An antibody Fv against a Brevibacillus PDC sensor domain

The starting design was an antibody Fv modelled against a PDC sensor domain-containing protein from Brevibacillus, where it sat mainly on surface loops. All structures and outcomes here came from computation, and none was measured in an experiment.

Target sequence: MITSPPELLQSISQAWMEETDELEAVWLNQTNGDFLHSLPPAGIINAKRRPWFAGALQDELYISAPYVSAITKRPCVTISILLKDSDGTPQGILGTDIRCHMI

Starting design: VH: EVQLVESGGGLVQPGGSLRLSCAASGFTFSDYAIHWVRQAPGKGLEWVAVVSTRSGGTNYADSVKGRFTISADTSKNTAYLQMNSLRAEDTAVYYCSRSPIFLGDHLDYWGQGTLVTVSS VL: DIQMTQSPSSLSASVGDRVTITCRASQDTYTYPAWYQQKPGKAPKLLIYSDDNLESGVPSRFSGSRSGTDFTLTISSLQPEDFATYYCQQFDEDTYIFTFGQGTKVEIK

Here is the predicted structure of the unmutated complex.
Amino acid sequence: MITSPPELLQSISQAWMEETDELEAVWLNQTNGDFLHSLPPAGIINAKRRPWFAGALQDELYISAPYVSAITKRPCVTISILLKDSDGTPQGILGTDIRCHMI
Amino acid sequence: EVQLVESGGGLVQPGGSLRLSCAASGFTFSDYAIHWVRQAPGKGLEWVAVVSTRSGGTNYADSVKGRFTISADTSKNTAYLQMNSLRAEDTAVYYCSRSPIFLGDHLDYWGQGTLVTVSS
Amino acid sequence: DIQMTQSPSSLSASVGDRVTITCRASQDTYTYPAWYQQKPGKAPKLLIYSDDNLESGVPSRFSGSRSGTDFTLTISSLQPEDFATYYCQQFDEDTYIFTFGQGTKVEIK
């Protein structure tokens, strides 16, 4: 279970998004699917039913097919990874939405 | 305190134009998309349009496509609905509402609405 | 496009009754309907999002559930203040279109 302070998670994720223009969103789930952190804030409280959550939990790495956002009209991909401790025990899921550069 | 305040409603003749405004306060504007939803007298709710406050991307219901334009001005925390070629069936209370821009599938706050009447 | 068929169009019930309202979506999606309450002359108010999550300040007598493409709002013990019209709403994430059911008017006997 991830126990990092909320203000530290906010600062790290905000800095990452400011440094990387292609990063549209970044978030962190507990292994039960609950959102621990999200930037922008997520509209749902649990991600258990999302393909990117289940996929990372099962296969350690999930990469969506490229899709076109209906609202931004830009190509996007979702990438999520299983976070493990030094013993290999699952701790959480880190997820990102990344803008694809198709040209 | 979250607020969405609609303005700009009124009486207009068929074929006319009207611009509605939705002034937002009490939340981070860029965390939400802004919607218009309308309700004709005695009828149900009809979703009209959405604008992303981050990309400026939009989408519209088929019933208004080509006649209405939604936009957002992030410097004023305000969304607009420009309504052209108005018809009698556009008569409704127009509500401004918001959805989380990330993983939002619901409209979590609504303004009180502004009445648009299209009549000869 | 997702179509939402809401039933019944209206119902009458007594205080204390269990009330059930159903919406059927024309297609299955990863998203869940939201449910809204609207009292006469007022804006709609979000009750439930993501199938069964109560919005802050909504009484626990309201609950949502899902079976396939059928979505149900239940009021476990109807109160006088629950006299209102209820709407379901679905989101189509592929097209970014929101769709409402036609509404259910709940009247107190």

Binder residues carry H: or L: for the heavy or light chain, and target residues have no prefix. Numbering is sequential along each chain.

CDR-H3 lay along the target loop from P40 to I44. H:F102 packed against A25, W27, P40 and A42 and formed a backbone hydrogen bond with G43, while H:L103 rested on F35 and I44. CDR-H2 and L:Y96 met the loop from A70 to T72. The light chain also faced the basic pair R49 and R50, with L:E93 forming a salt bridge to R50.

The first mutant combined H:N59→Y with H:L103→Q and was predicted to be strongly deleterious. The CDR-H2 tyrosine packed against K73. The glutamine kept I44, reached A42 and hydrogen-bonded to R50, but gave up F35. A polar contact may have been poor compensation for hydrophobic packing. The starting design remained the running best.

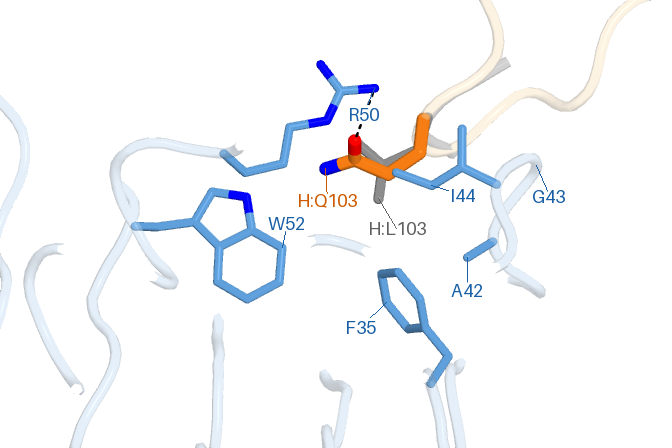
H:L103→Q beside F35, I44 and R50, with the old side chain in gray, the new one in orange and target residues in blue. Only one of the repeated predictions is pictured each time, with dashes for its possible hydrogen bonds; the discussion ignores those that don't recur across predictions.

H:L103→P with L:N53→G gave a large predicted loss. The leucine had touched F35 and I44, and the CDR-L2 asparagine I45, but the mutant could not be placed reliably. Proline restricts the backbone and glycine removes a side chain, so either could have disturbed the fit.

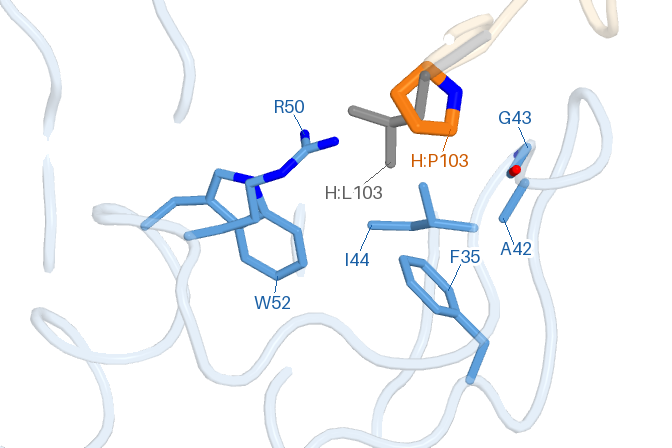
H:L103→P with F35, I44 and R50.

With H:T58→W and L:Y30→D, the modelled interaction got much weaker. The CDR-H2 threonine had only grazed I71 and K73, whereas the CDR-L1 tyrosine had lain against P51. No dependable pose emerged, leaving added bulk and the missing ring as possible causes.

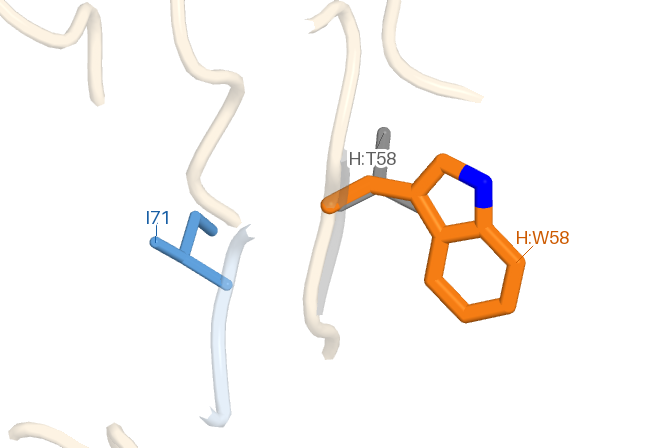
H:T58→W near I71, overlaid on the earlier design's pose.

The adjacent CDR-H3 substitutions H:L103→F and H:G104→A were predicted to be highly deleterious. Both enlarged residues close to the target, the leucine on F35 and I44 and the glycine just brushing G43. Crowding was plausible, but the mutant's placement was too uncertain to show it.

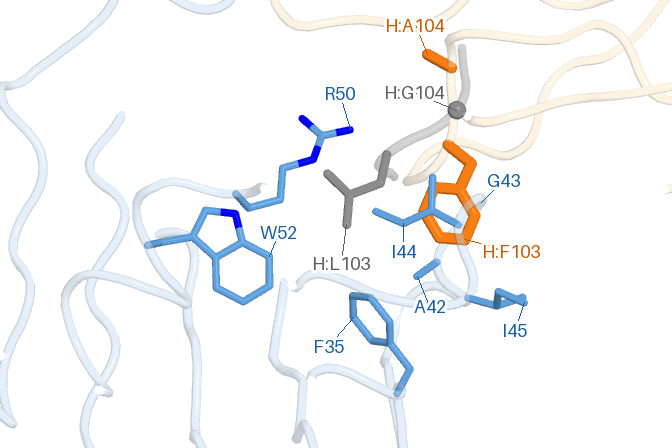
H:L103→F and H:G104→A near F35, G43 and I44, overlaid on the earlier design's pose.

H:P100→Y with L:Y32→G gave a predicted gain. In CDR-H3, proline had packed only on G43, and tyrosine extended across P41 and A42 as well. In CDR-L1, glycine surrendered the old tyrosine's hydrogen bond and packing with R49. Broader coverage of the target loop, whose small residues leave room for a ring, may have outweighed that sacrifice. Both substitutions entered the running best.

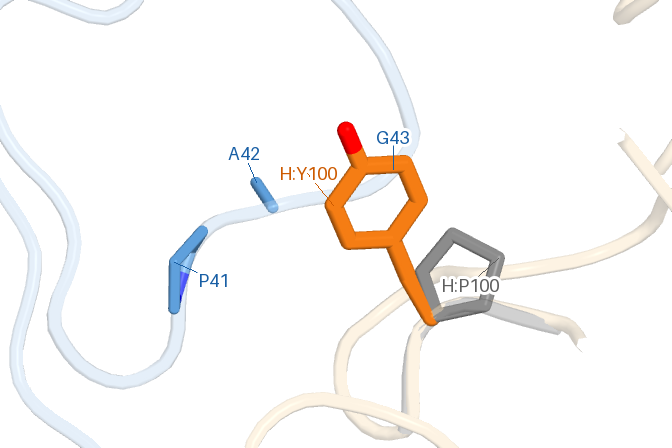
H:P100→Y with P41, A42 and G43.

Pairing H:L103→N with L:T31→S made the modelled interaction far weaker. Asparagine retained I44 and hydrogen-bonded to R50 but no longer packed on F35. The CDR-L1 position touched R50 only lightly before and after, which made the loss of leucine the likelier cause.

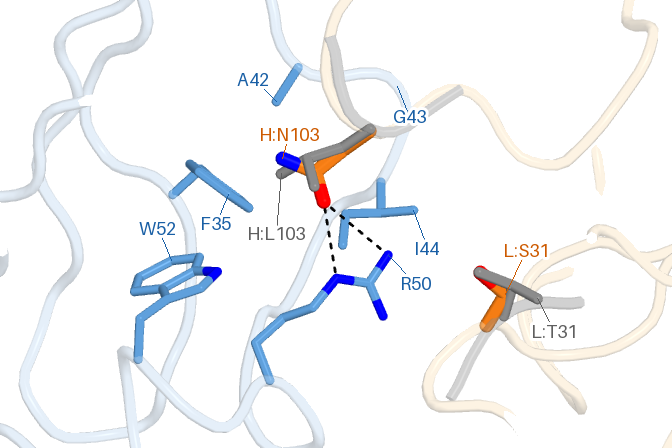
H:L103→N and L:T31→S with F35, I44 and R50.

The next mutant carried H:D31→N, H:R54→K, H:L103→V and L:D51→K, and the predicted loss was large. In CDR-H1, H:N31 kept the contact with P41, and in CDR-H2, H:K54 exchanged packing on P40 for a hydrogen bond to the E24 backbone. Valine, hydrophobic but shorter than leucine, met A42, G43 and I44 and missed F35. In CDR-L2, a salt bridge from L:D51 to R49 gave way to neighbouring positive charges. Both short reach and repulsion probably contributed.

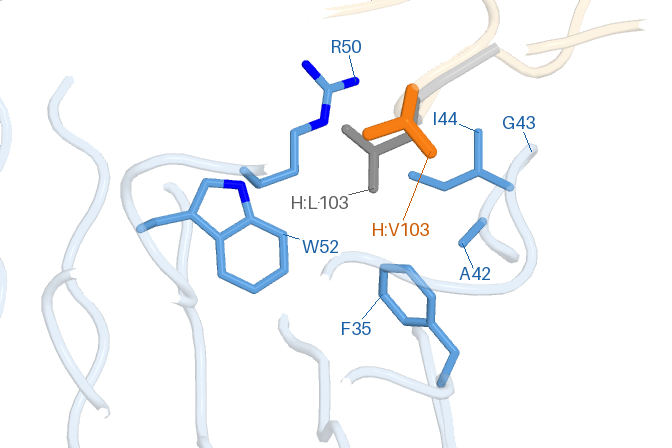
H:L103→V with F35, A42, G43 and I44.

Together, H:D105→Y, L:T31→I, L:D51→E and L:Y96→R were predicted to be strongly deleterious. H:D105 and L:T31 had made little or no target contact, and glutamate preserved the charge that had paired with R49. Arginine replaced a CDR-L3 ring lying on A70 and I71. A charge against those nonpolar residues was a reasonable suspect, though no reliable pose was available to check.

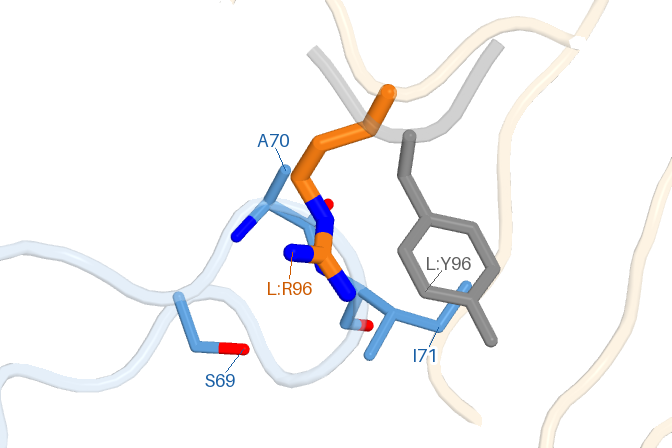
L:Y96→R near S69, A70 and I71, overlaid on the earlier design's pose.

With H:S52→D and L:Y96→F, the modelled interaction got stronger, and this mutant became the running best. Phenylalanine kept the packing on A70 and I71 while shedding a hydroxyl, which may have suited that nonpolar patch. The CDR-H2 aspartate skimmed I71 and T72, where serine had skimmed I71. Such similar contacts did not reveal which substitution helped.

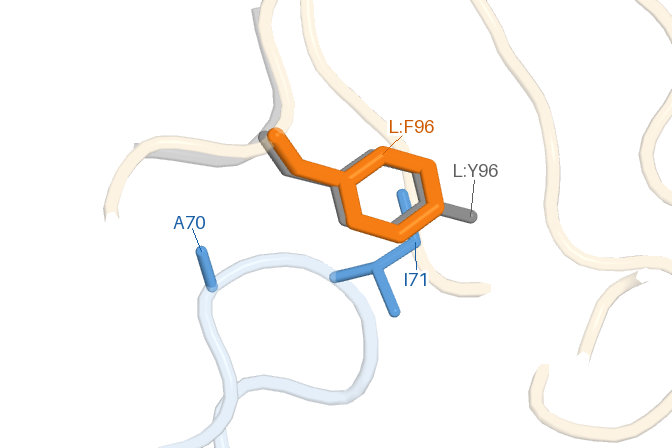
L:Y96→F with A70 and I71.

H:S55→L, H:T58→Y, H:Y100→V and H:G104→N produced a large predicted loss. In CDR-H2, the serine had packed on T72 and the threonine had made a backbone hydrogen bond to K73. In CDR-H3, valine removed the ring spanning P41 to G43, and asparagine added bulk beside G43. The mutant had no trustworthy placement, so its new contacts were unknown.

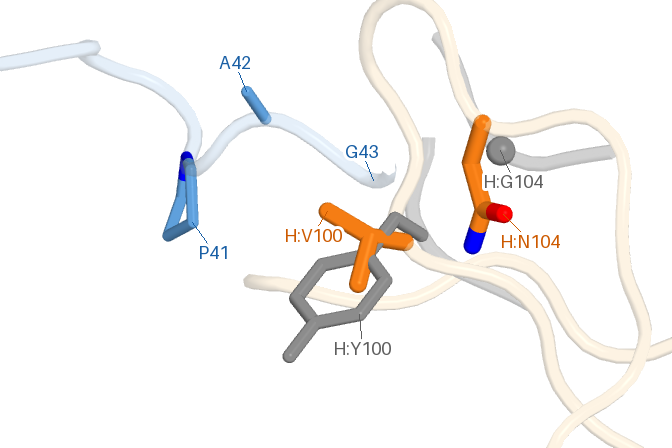
H:Y100→V and H:G104→N with P41, A42 and G43.

The combination of H:D31→I, L:Y30→F, L:Y49→F and L:D94→K was predicted to be beneficial. Isoleucine offered P41 a nonpolar partner in place of a charged one. L:F30 stayed on R50 and P51, although the tyrosine's backbone hydrogen bond to R49 disappeared. The framework residue L:F49 settled against I45, which tyrosine had only grazed, and L:K94 in CDR-L3 remained marginal to A70. Elsewhere, H:R54 gained a hydrogen bond to the E24 backbone. Better hydrophobic matching was a plausible explanation, and all four substitutions were carried forward.

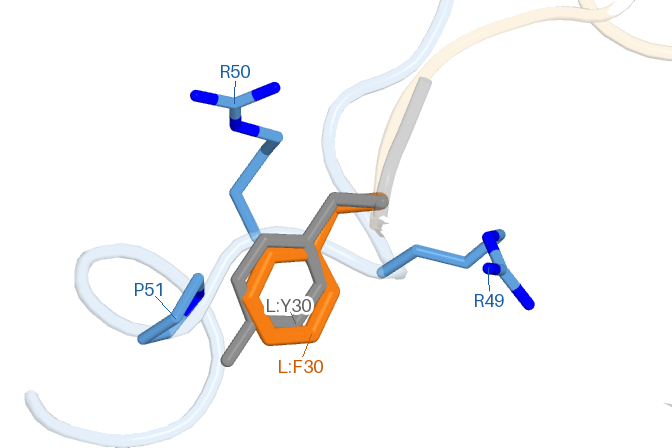
L:Y30→F with R49, R50 and P51.

Two reversions, H:I31→D and L:F30→Y, came with H:Y100→S and L:N53→T, and the modelled interaction got much weaker. The reverted residues kept their packing partners, as did L:T53, but serine scarcely reached the loop that H:Y100 had covered. The H:R54 hydrogen bond and the packing of L:F49 also vanished. Salt bridges appeared from H:D105 to R50 and from L:D51 to R49, apparently without making up the difference.

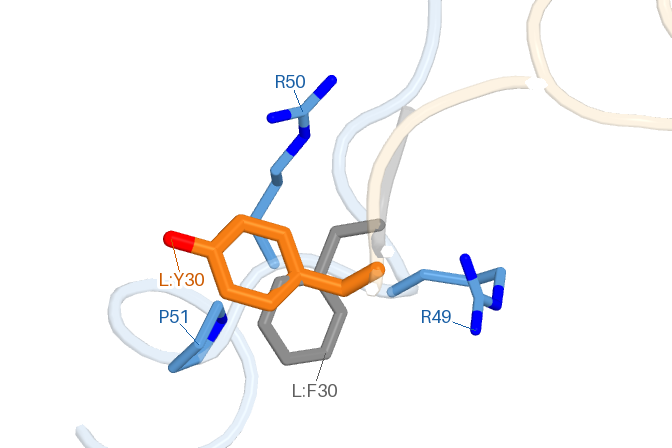
L:F30→Y with R49, R50 and P51.

H:G57→K with the reversion L:F49→Y was predicted to be highly deleterious. The CDR-H2 lysine lay against I71, T72 and K73, where glycine had hardly met I71, but H:S55 lost its contact with T72. Tyrosine loosened the packing on I45. That loosening, or a need for glycine's flexibility in CDR-H2, may have mattered more than the added contacts.

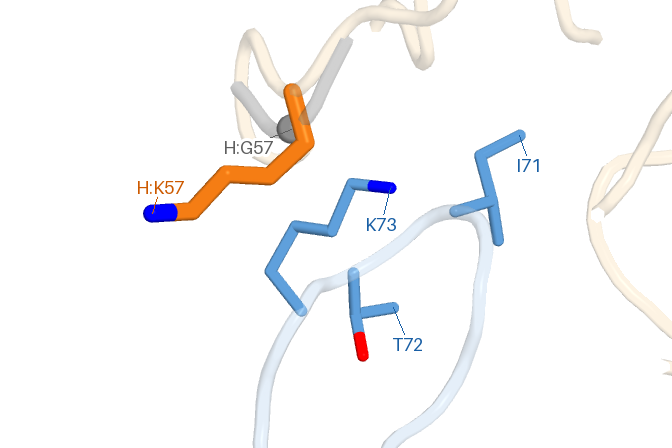
H:G57→K with I71, T72 and K73.

For H:L103→D with L:D51→P, the result was a large predicted loss. Aspartate kept I44 and formed a salt bridge with R50 but let go of F35. The CDR-L2 proline lost a faint contact with R49. Stripping water from a charge beside hydrophobic residues is costly, which may explain the outcome, although proline could also have strained its loop.

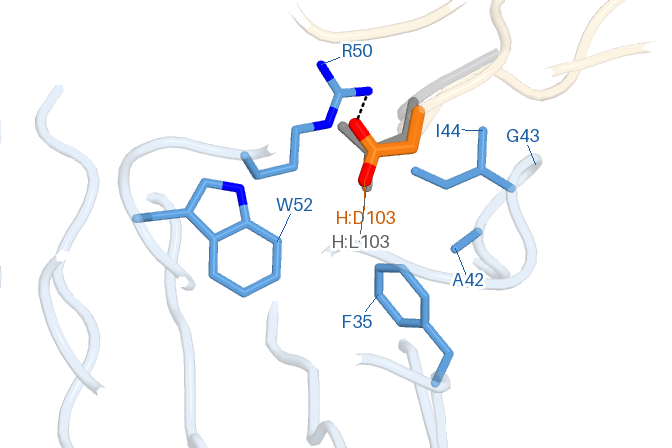
H:L103→D with F35, I44 and R50.

H:L103→S and H:D105→N, both in CDR-H3, weakened the modelled interaction greatly. The aspartate had only brushed I44, whereas the leucine had packed on it and on F35. A small polar serine seemed unlikely to replace that packing, but the pose was too doubtful to interpret.

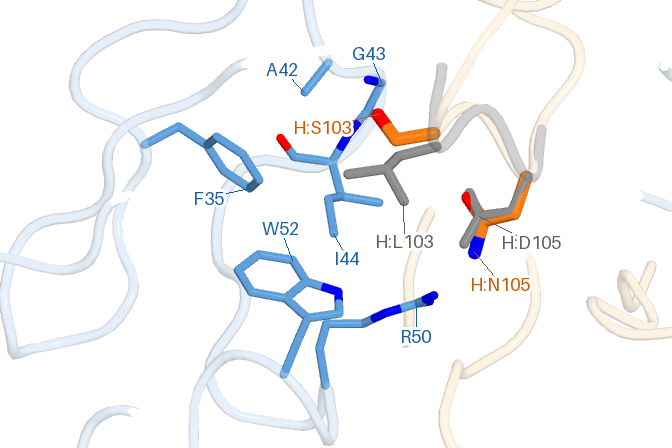
H:L103→S and H:D105→N near F35, I44 and R50, overlaid on the earlier design's pose.

H:R54→Y with H:L103→F gave a predicted loss, though a milder one than the others. Phenylalanine kept F35 and I44, added W27, A42, R50 and W52, and made backbone hydrogen bonds with G43 and I44. However, H:Y54 lost the bond to E24 and found no lasting partner, while H:S55 and H:I101 slipped off T72 and P40, respectively. Either the missing arginine or a shift forced by the larger ring could have been responsible.

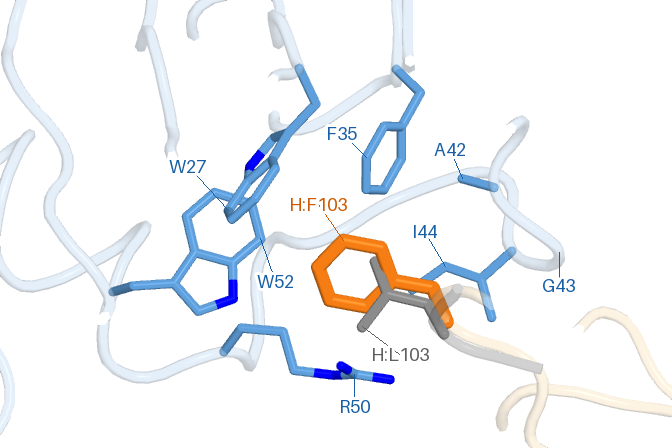
H:L103→F with W27, F35, I44 and W52.

The best design overall therefore carried H:D31→I, H:S52→D, H:P100→Y, L:Y30→F, L:Y32→G, L:Y49→F, L:D94→K and L:Y96→F. Its interface was modelled with confidence, and its predicted gain over the start was large.

Final design: VH: EVQLVESGGGLVQPGGSLRLSCAASGFTFSIYAIHWVRQAPGKGLEWVAVVDTRSGGTNYADSVKGRFTISADTSKNTAYLQMNSLRAEDTAVYYCSRSYIFLGDHLDYWGQGTLVTVSS VL: DIQMTQSPSSLSASVGDRVTITCRASQDTFTGPAWYQQKPGKAPKLLIFSDDNLESGVPSRFSGSRSGTDFTLTISSLQPEDFATYYCQQFDEKTFIFTFGQGTKVEIK

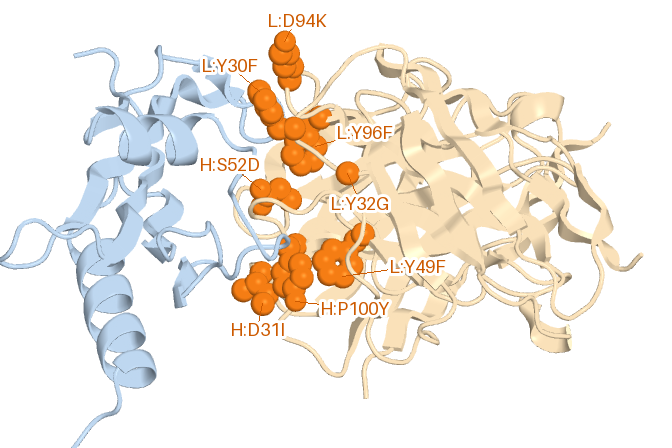
The whole final complex, with the target in pale blue, the binder in pale orange and side chains that differ from the start as orange spheres.

Against this target, the predictions favored a hydrophobic CDR-H3 laid along P40 to I44. That meant a broad ring at H:100 over P41 and G43, H:I101 on P40, H:F102 against A25 and W27 with its backbone bonded to G43, and leucine at H:103 reaching both F35 and I44. Around this core they favored nonpolar partners for nonpolar spots: H:I31 on P41, L:F30 on P51, L:F49 on I45, and L:F96 on A70 and I71. Polar contacts completed the interface, with H:R54 bonded to the E24 backbone, the L:T29 backbone bonded to R49, and acidic L:D28 and L:E93 paired with R49 and R50, respectively.

The predictions disfavored every mutant that replaced H:L103, shrank H:Y100 or enlarged H:G104, as well as those with a positive charge at L:51, L:96 or H:57. Because substitutions always came in groups, each of these preferences remained an inference. The recurring pattern was that a new hydrogen bond or salt bridge to R50 did not rescue a mutant that had given up packing in CDR-H3.